# A nanobody against a Streptomyces helix-turn-helix protein

The target is a helix-turn-helix domain-containing protein from Streptomyces.

Target sequence: MTEVARSPLGPAGNNVRRNIRRLREQRRWSYRDMEERLARAGRAIPVVALSAIDAGERHVDVDDLVALAAAFGLTPGELLEPPADCETCHGAPPPGFMCMECETSGGRNAPTSVRDMR

Starting nanobody, numbered sequentially: EVQLVESGGGLVQAGGSLRLSCVASGIGANLNHMAWYRQPPGNERDWVATIVDEYTLYADSVKGRFTVSRDNAKNTLYLQMNSLEPEDTATYYCWDILRDIWGQGTLVTVSS

All structures and effects on binding here are computed predictions, not measurements.

## CDR3 and CDR2 at the target's Arg40 and Val66

Problem: Is predicted binding gained or reduced by changing the binder's Trp95 to Tyr and Asp100 to Tyr?

Solution: Reduced. In the starting design, our first parent, Trp95 rests against the target's Arg40, and Asp100 forms a salt bridge with it. The mutant has no reliable pose. Tyrosine cannot replace the negative charge, a plausible cost, though the changes are not separated.

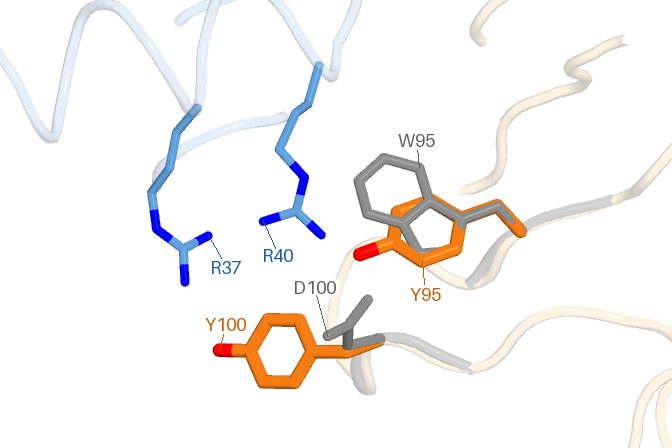
Trp95 to Tyr and Asp100 to Tyr by the target's Arg37 and Arg40, with old side chains gray, new ones orange and target residues blue. Here and below, any dashes link polar atoms that lie close in one sampled model; the text counts only contacts that most of the models share.

Problem: With Val52 to Tyr and Tyr55 to Leu, is the mutant a stronger or weaker predicted binder than the parent?

Solution: Weaker. In CDR2, Val52 touches the target's helical Val66 and Ala70, while Tyr55 lies against its Val66 and Pro76. The mutant cannot be placed confidently. Tyrosine may crowd valine's site, or leucine may cover less surface than a ring.

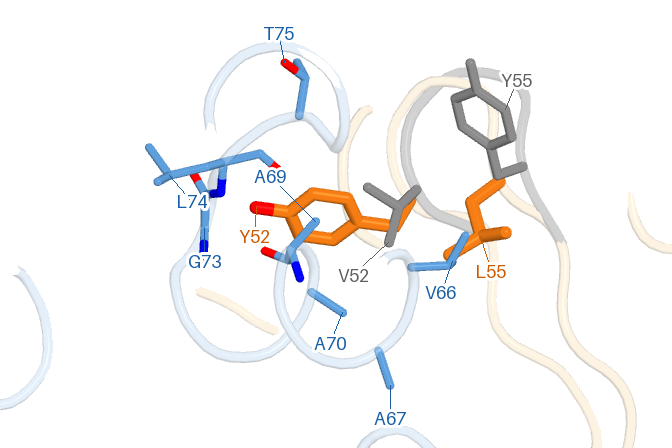
Val52 to Tyr and Tyr55 to Leu, overlaid near the target's Val66, Ala70 and Thr75.

Problem: Can you tell whether Tyr55 to Asn with Asp100 to Ser damages the interface?

Solution: Yes, predicted binding suffers. The pose becomes uncertain. Small, polar asparagine seems ill suited to the target's nonpolar Val66 and Pro76, and serine has no charge to offer its Arg40.

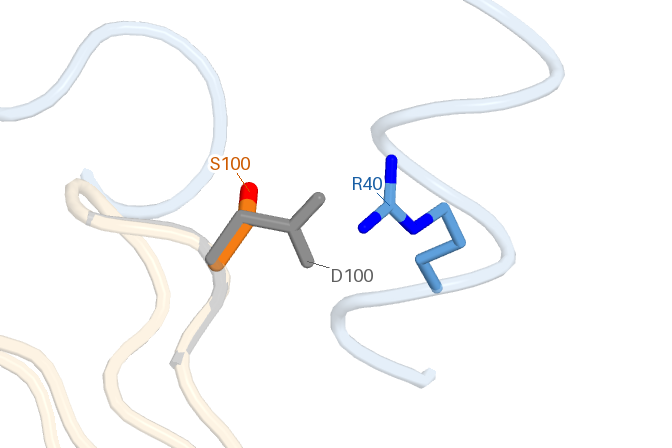
Asp100 to Ser, overlaid beside the target's Arg40.

Problem: With Tyr55 to Asn and Asp100 to Pro, is the mutant expected to bind more tightly than the parent?

Solution: No, less tightly. Again no dependable pose emerges. Proline also gives up the salt bridge and restricts the backbone, but Asn55, shared with the previous mutant, could explain both results.

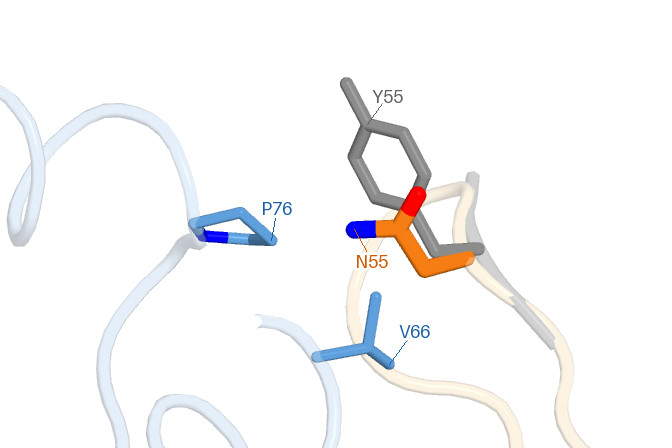
Tyr55 to Asn, overlaid beside the target's Val66 and Pro76.

Problem: Is modelled binding gained or reduced with Asp53 to Glu and Tyr55 to His?

Solution: Reduced. The parent's Asp53 leans on the target's Thr75, but the mutant's contacts are unresolved. Glutamate keeps the charge, so suspicion falls on histidine, a smaller, more polar ring facing the target's Val66 and Pro76.

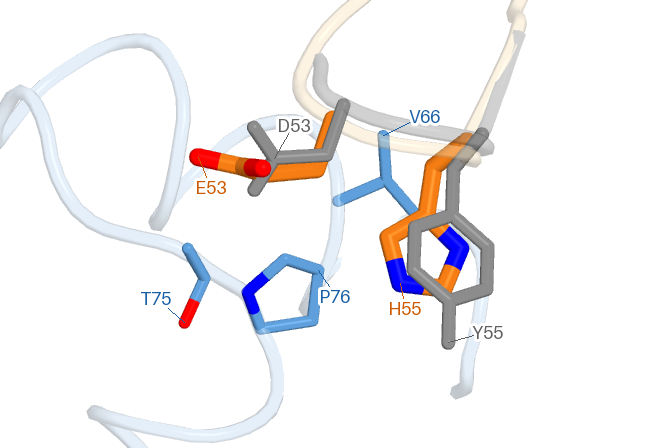
Asp53 to Glu and Tyr55 to His, overlaid near the target's Val66, Thr75 and Pro76.

Problem: Do Tyr55 to Met and Leu98 to Phe make a stronger or weaker predicted binder?

Solution: Weaker. The parent's Leu98, in CDR3, sits against Gly73 in a target loop. The mutant finds no convincing placement. Flexible methionine may replace a flat ring poorly, or phenylalanine may be too bulky so near the target's backbone.

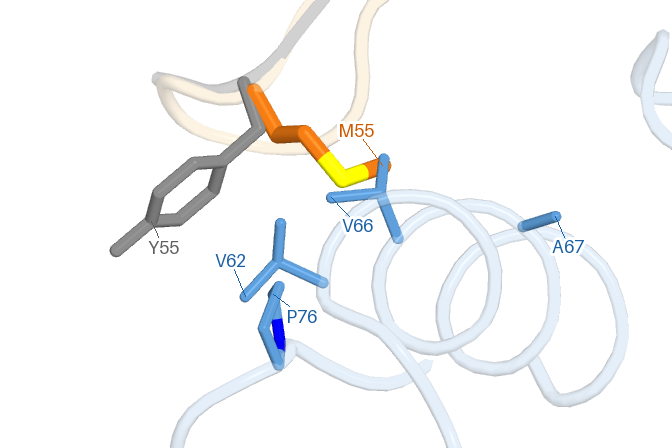
Tyr55 to Met, overlaid near the target's Val62, Val66, Ala67 and Pro76.

## Around the target's Gly73, Thr75 and Arg40

Problem: Would you say His33 to Phe damages the interface?

Solution: No, it is predicted to benefit binding. In CDR1, His33 touches the target's Ala70, Gly73 and Leu74 and hydrogen-bonds to the Leu74 backbone. Phenylalanine keeps only the packing against Gly73 and Leu74. Fewer contacts do not explain a gain, though a nonpolar ring may be easier to bury here. This mutant becomes the parent.

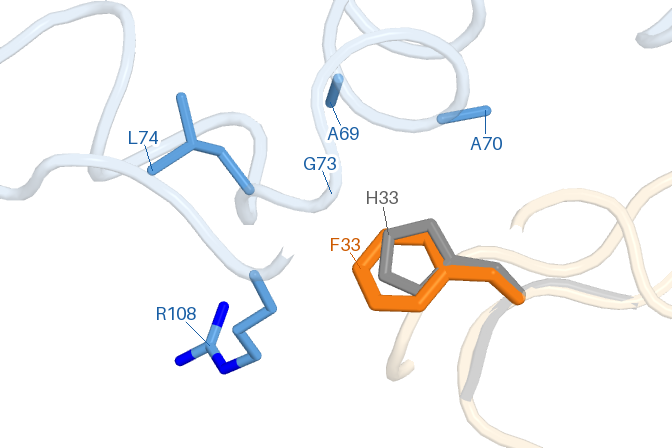
His33 to Phe near the target's Ala70, Gly73 and Leu74, with the old binder overlaid on the new pose.

Problem: With Asp53 to Glu and Trp95 to Tyr, is binding predicted to be tighter than the parent's?

Solution: Yes, tighter. Glu53 still touches the target's Thr75. Tyr95 keeps the packing against the target's Arg40 and adds a hydrogen bond to it. The binder's Tyr37 gains a hydrogen bond to the target's Ala39 backbone, and its Thr50 and Ile97 now press on the target's Ala41.

Both changes appeared earlier in losing pairs, which suggests their partners were at fault, although the parent then lacked Phe33. Both are carried forward.

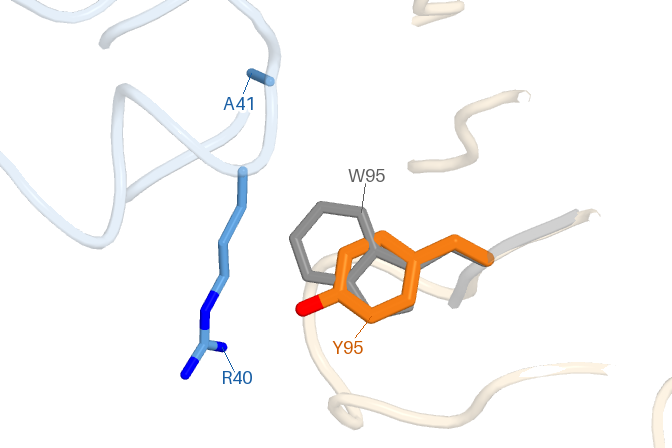
Trp95 to Tyr beside the target's Arg40 and Ala41.

Problem: Is computed binding gained or reduced with Glu53 to Ser and Tyr95 to Asn?

Solution: Greatly reduced. No trustworthy pose remains. Both side chains shrink, so serine may fall short of the target's Thr75, and asparagine offers no ring for its Arg40 to lie against.

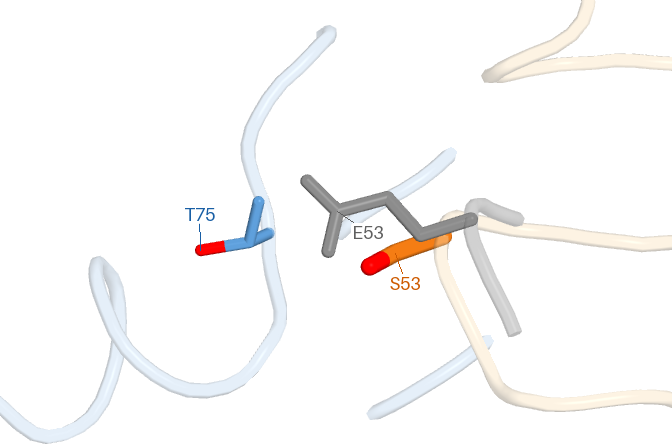
Glu53 to Ser beside the target's Thr75.

## The target's Asp63 to Pro76 stretch

Problem: Do Tyr55 to Leu and Leu98 to Ile give a stronger or weaker predicted binder than the parent?

Solution: Much weaker. The mutant's position is uncertain. Both residues are nonpolar, so shape may matter: leucine lacks the ring that covers the target's Val66 and Pro76, and isoleucine branches nearer the backbone, perhaps fitting poorly against the target's Gly73.

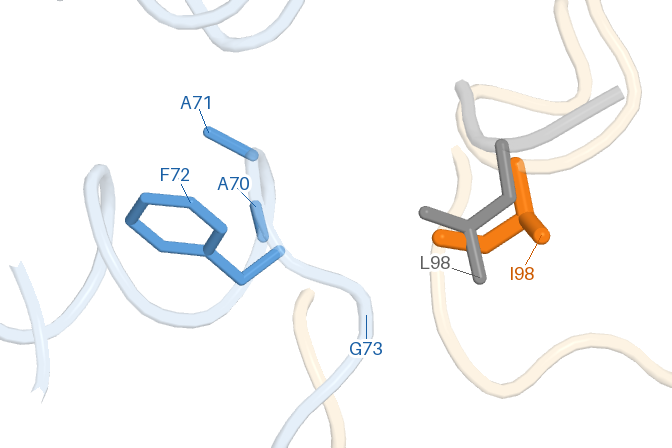
Leu98 to Ile, overlaid near the target's Ala70, Ala71, Phe72 and Gly73.

Problem: Can you tell whether Glu53 to Ala with Leu57 to Tyr harms the interface?

Solution: Yes, predicted binding suffers badly. The parent's Leu57 nestles against the target's helix at Asp63, Val66 and Ala67, whereas the mutant has no clear pose. Tyrosine may overfill that site, and alanine has little reach toward the target's Thr75.

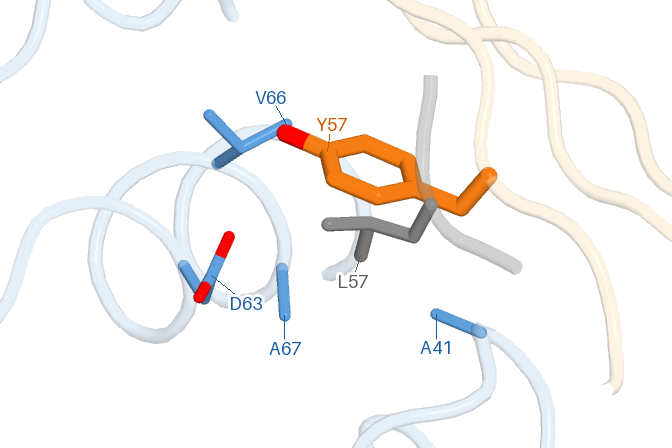
Leu57 to Tyr near the target's Ala41, Asp63, Val66 and Ala67.

Problem: With Leu57 to Asn and Ile97 to Asn, is the mutant expected to bind more tightly?

Solution: No, far less tightly. The parent's Ile97 touches the target's Ala41 and hydrogen-bonds through its backbone to the target's Arg40. Placement of the mutant is unreliable. Both changes put polar amides against largely nonpolar surfaces, probably shedding water for little return.

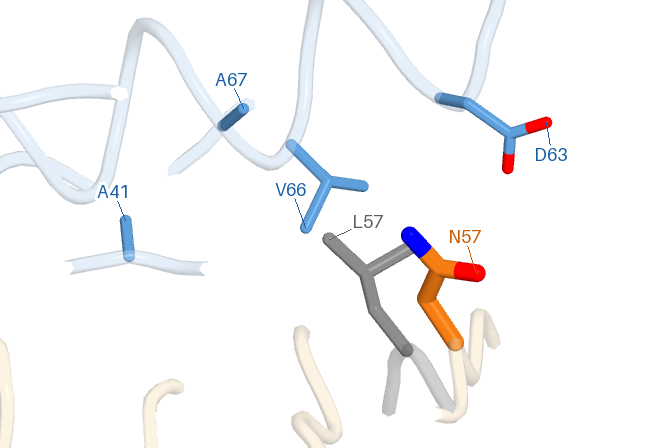
Leu57 to Asn near the target's Ala41, Asp63, Val66 and Ala67.

Problem: Is predicted binding gained or reduced with Val52 to Arg?

Solution: Sharply reduced. This change alone leaves the pose in doubt. Valine fits against the target's Val66 and Ala70, where a long, charged arginine probably lacks room. Crowding would fit the earlier Tyr52 result too.

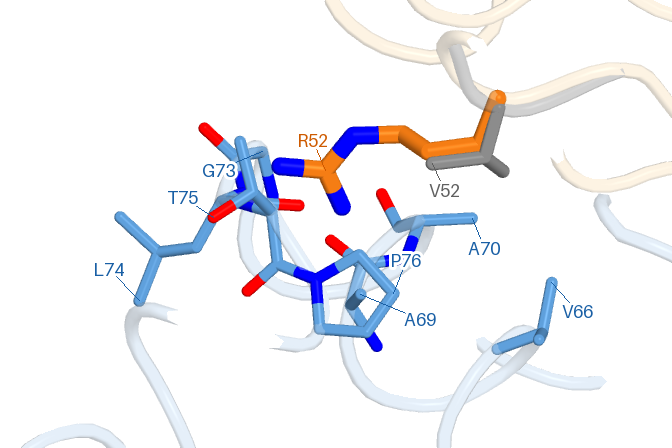
Val52 to Arg, overlaid near the target's Val66, Ala70 and Leu74.

Problem: Do Glu53 to Phe and Tyr55 to Phe make a stronger or weaker modelled binder?

Solution: Stronger. Phe53 keeps the contact with the target's Thr75, and Phe55 those with its Val66 and Pro76, although the binder's Leu57 loses touch with the target's Ala67. With no new partners, the gain may reflect a better nonpolar match. Neither the acid nor the hydroxyl appears necessary, and the pair passes into the parent.

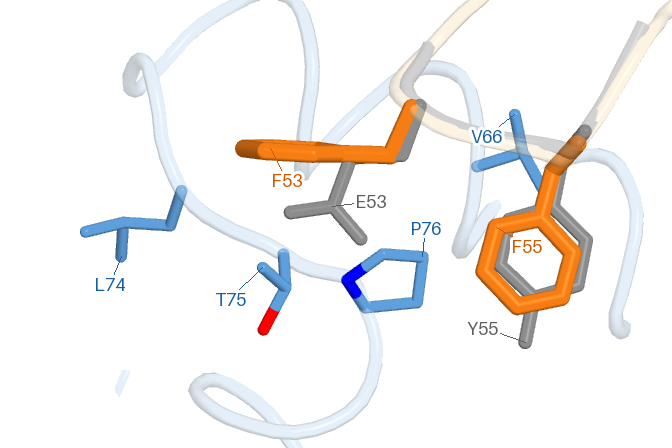
Glu53 to Phe and Tyr55 to Phe near the target's Val66, Leu74, Thr75 and Pro76.

## The target's Arg40 and Pro76

Problem: Would you say Tyr95 to Arg with Asp100 to Tyr damages the interface?

Solution: Yes, predicted binding suffers severely. In this parent both residues pack against the target's Arg40, and Asp100 supplies the salt bridge. The mutant has no credible pose. Removing a negative charge and adding a positive one beside arginine probably turns attraction into repulsion.

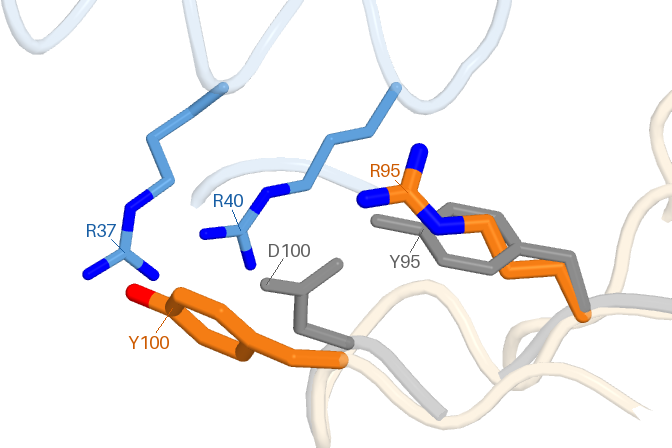
Tyr95 to Arg and Asp100 to Tyr, overlaid near the target's Arg37 and Arg40.

Problem: With Phe55 to Leu and Tyr95 to Phe, is the mutant predicted to bind more tightly than the parent?

Solution: No, less tightly. Leu55 still meets the target's Val66 and Pro76, and Phe95 its Arg40, but the binder's Ile97 no longer packs against Arg40. The smaller Leu55 or the missing hydroxyl may loosen the fit. The parent stands.

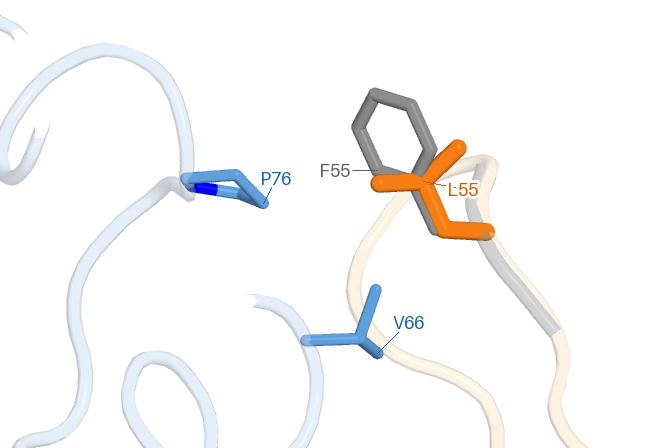
Phe55 to Leu beside the target's Val66 and Pro76.

## What the target wants

The best design combines His33 to Phe, Asp53 to Phe, Tyr55 to Phe and Trp95 to Tyr. It is predicted to bind far better than the start, with moderate confidence in the interface.

Final sequence: EVQLVESGGGLVQAGGSLRLSCVASGIGANLNFMAWYRQPPGNERDWVATIVFEFTLYADSVKGRFTVSRDNAKNTLYLQMNSLEPEDTATYYCYDILRDIWGQGTLVTVSS

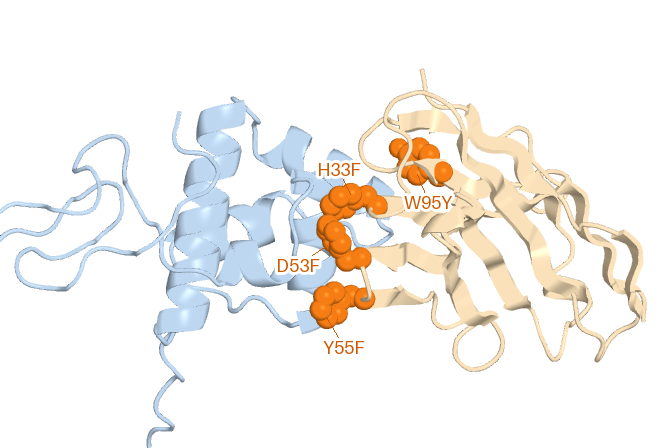
The final complex, with the target pale blue, the binder pale orange and changed side chains as orange spheres.

The predictions favor nonpolar cover for the target's helix and following loop: Phe33 on Ala70, Gly73 and Leu74, Phe53 on Thr75, and Phe55 on Val66 and Pro76. They favor keeping the binder's aliphatic Val52, Leu57, Ile97 and Leu98.

At the target's Arg40, they favor Tyr95 for packing and Asp100 for charge. The binder's Tyr37, Trp47 and Thr50, never varied, hydrogen-bond to the target's backbone from Ala39 to Ala41.

They disfavor bulk at binder position 52, polar or non-aromatic replacements at 55, very short side chains at 53, and losing the acid or adding positive charge near the target's Arg40. Only His33 to Phe and Val52 to Arg were tested alone, so the other preferences are inferred from pairs.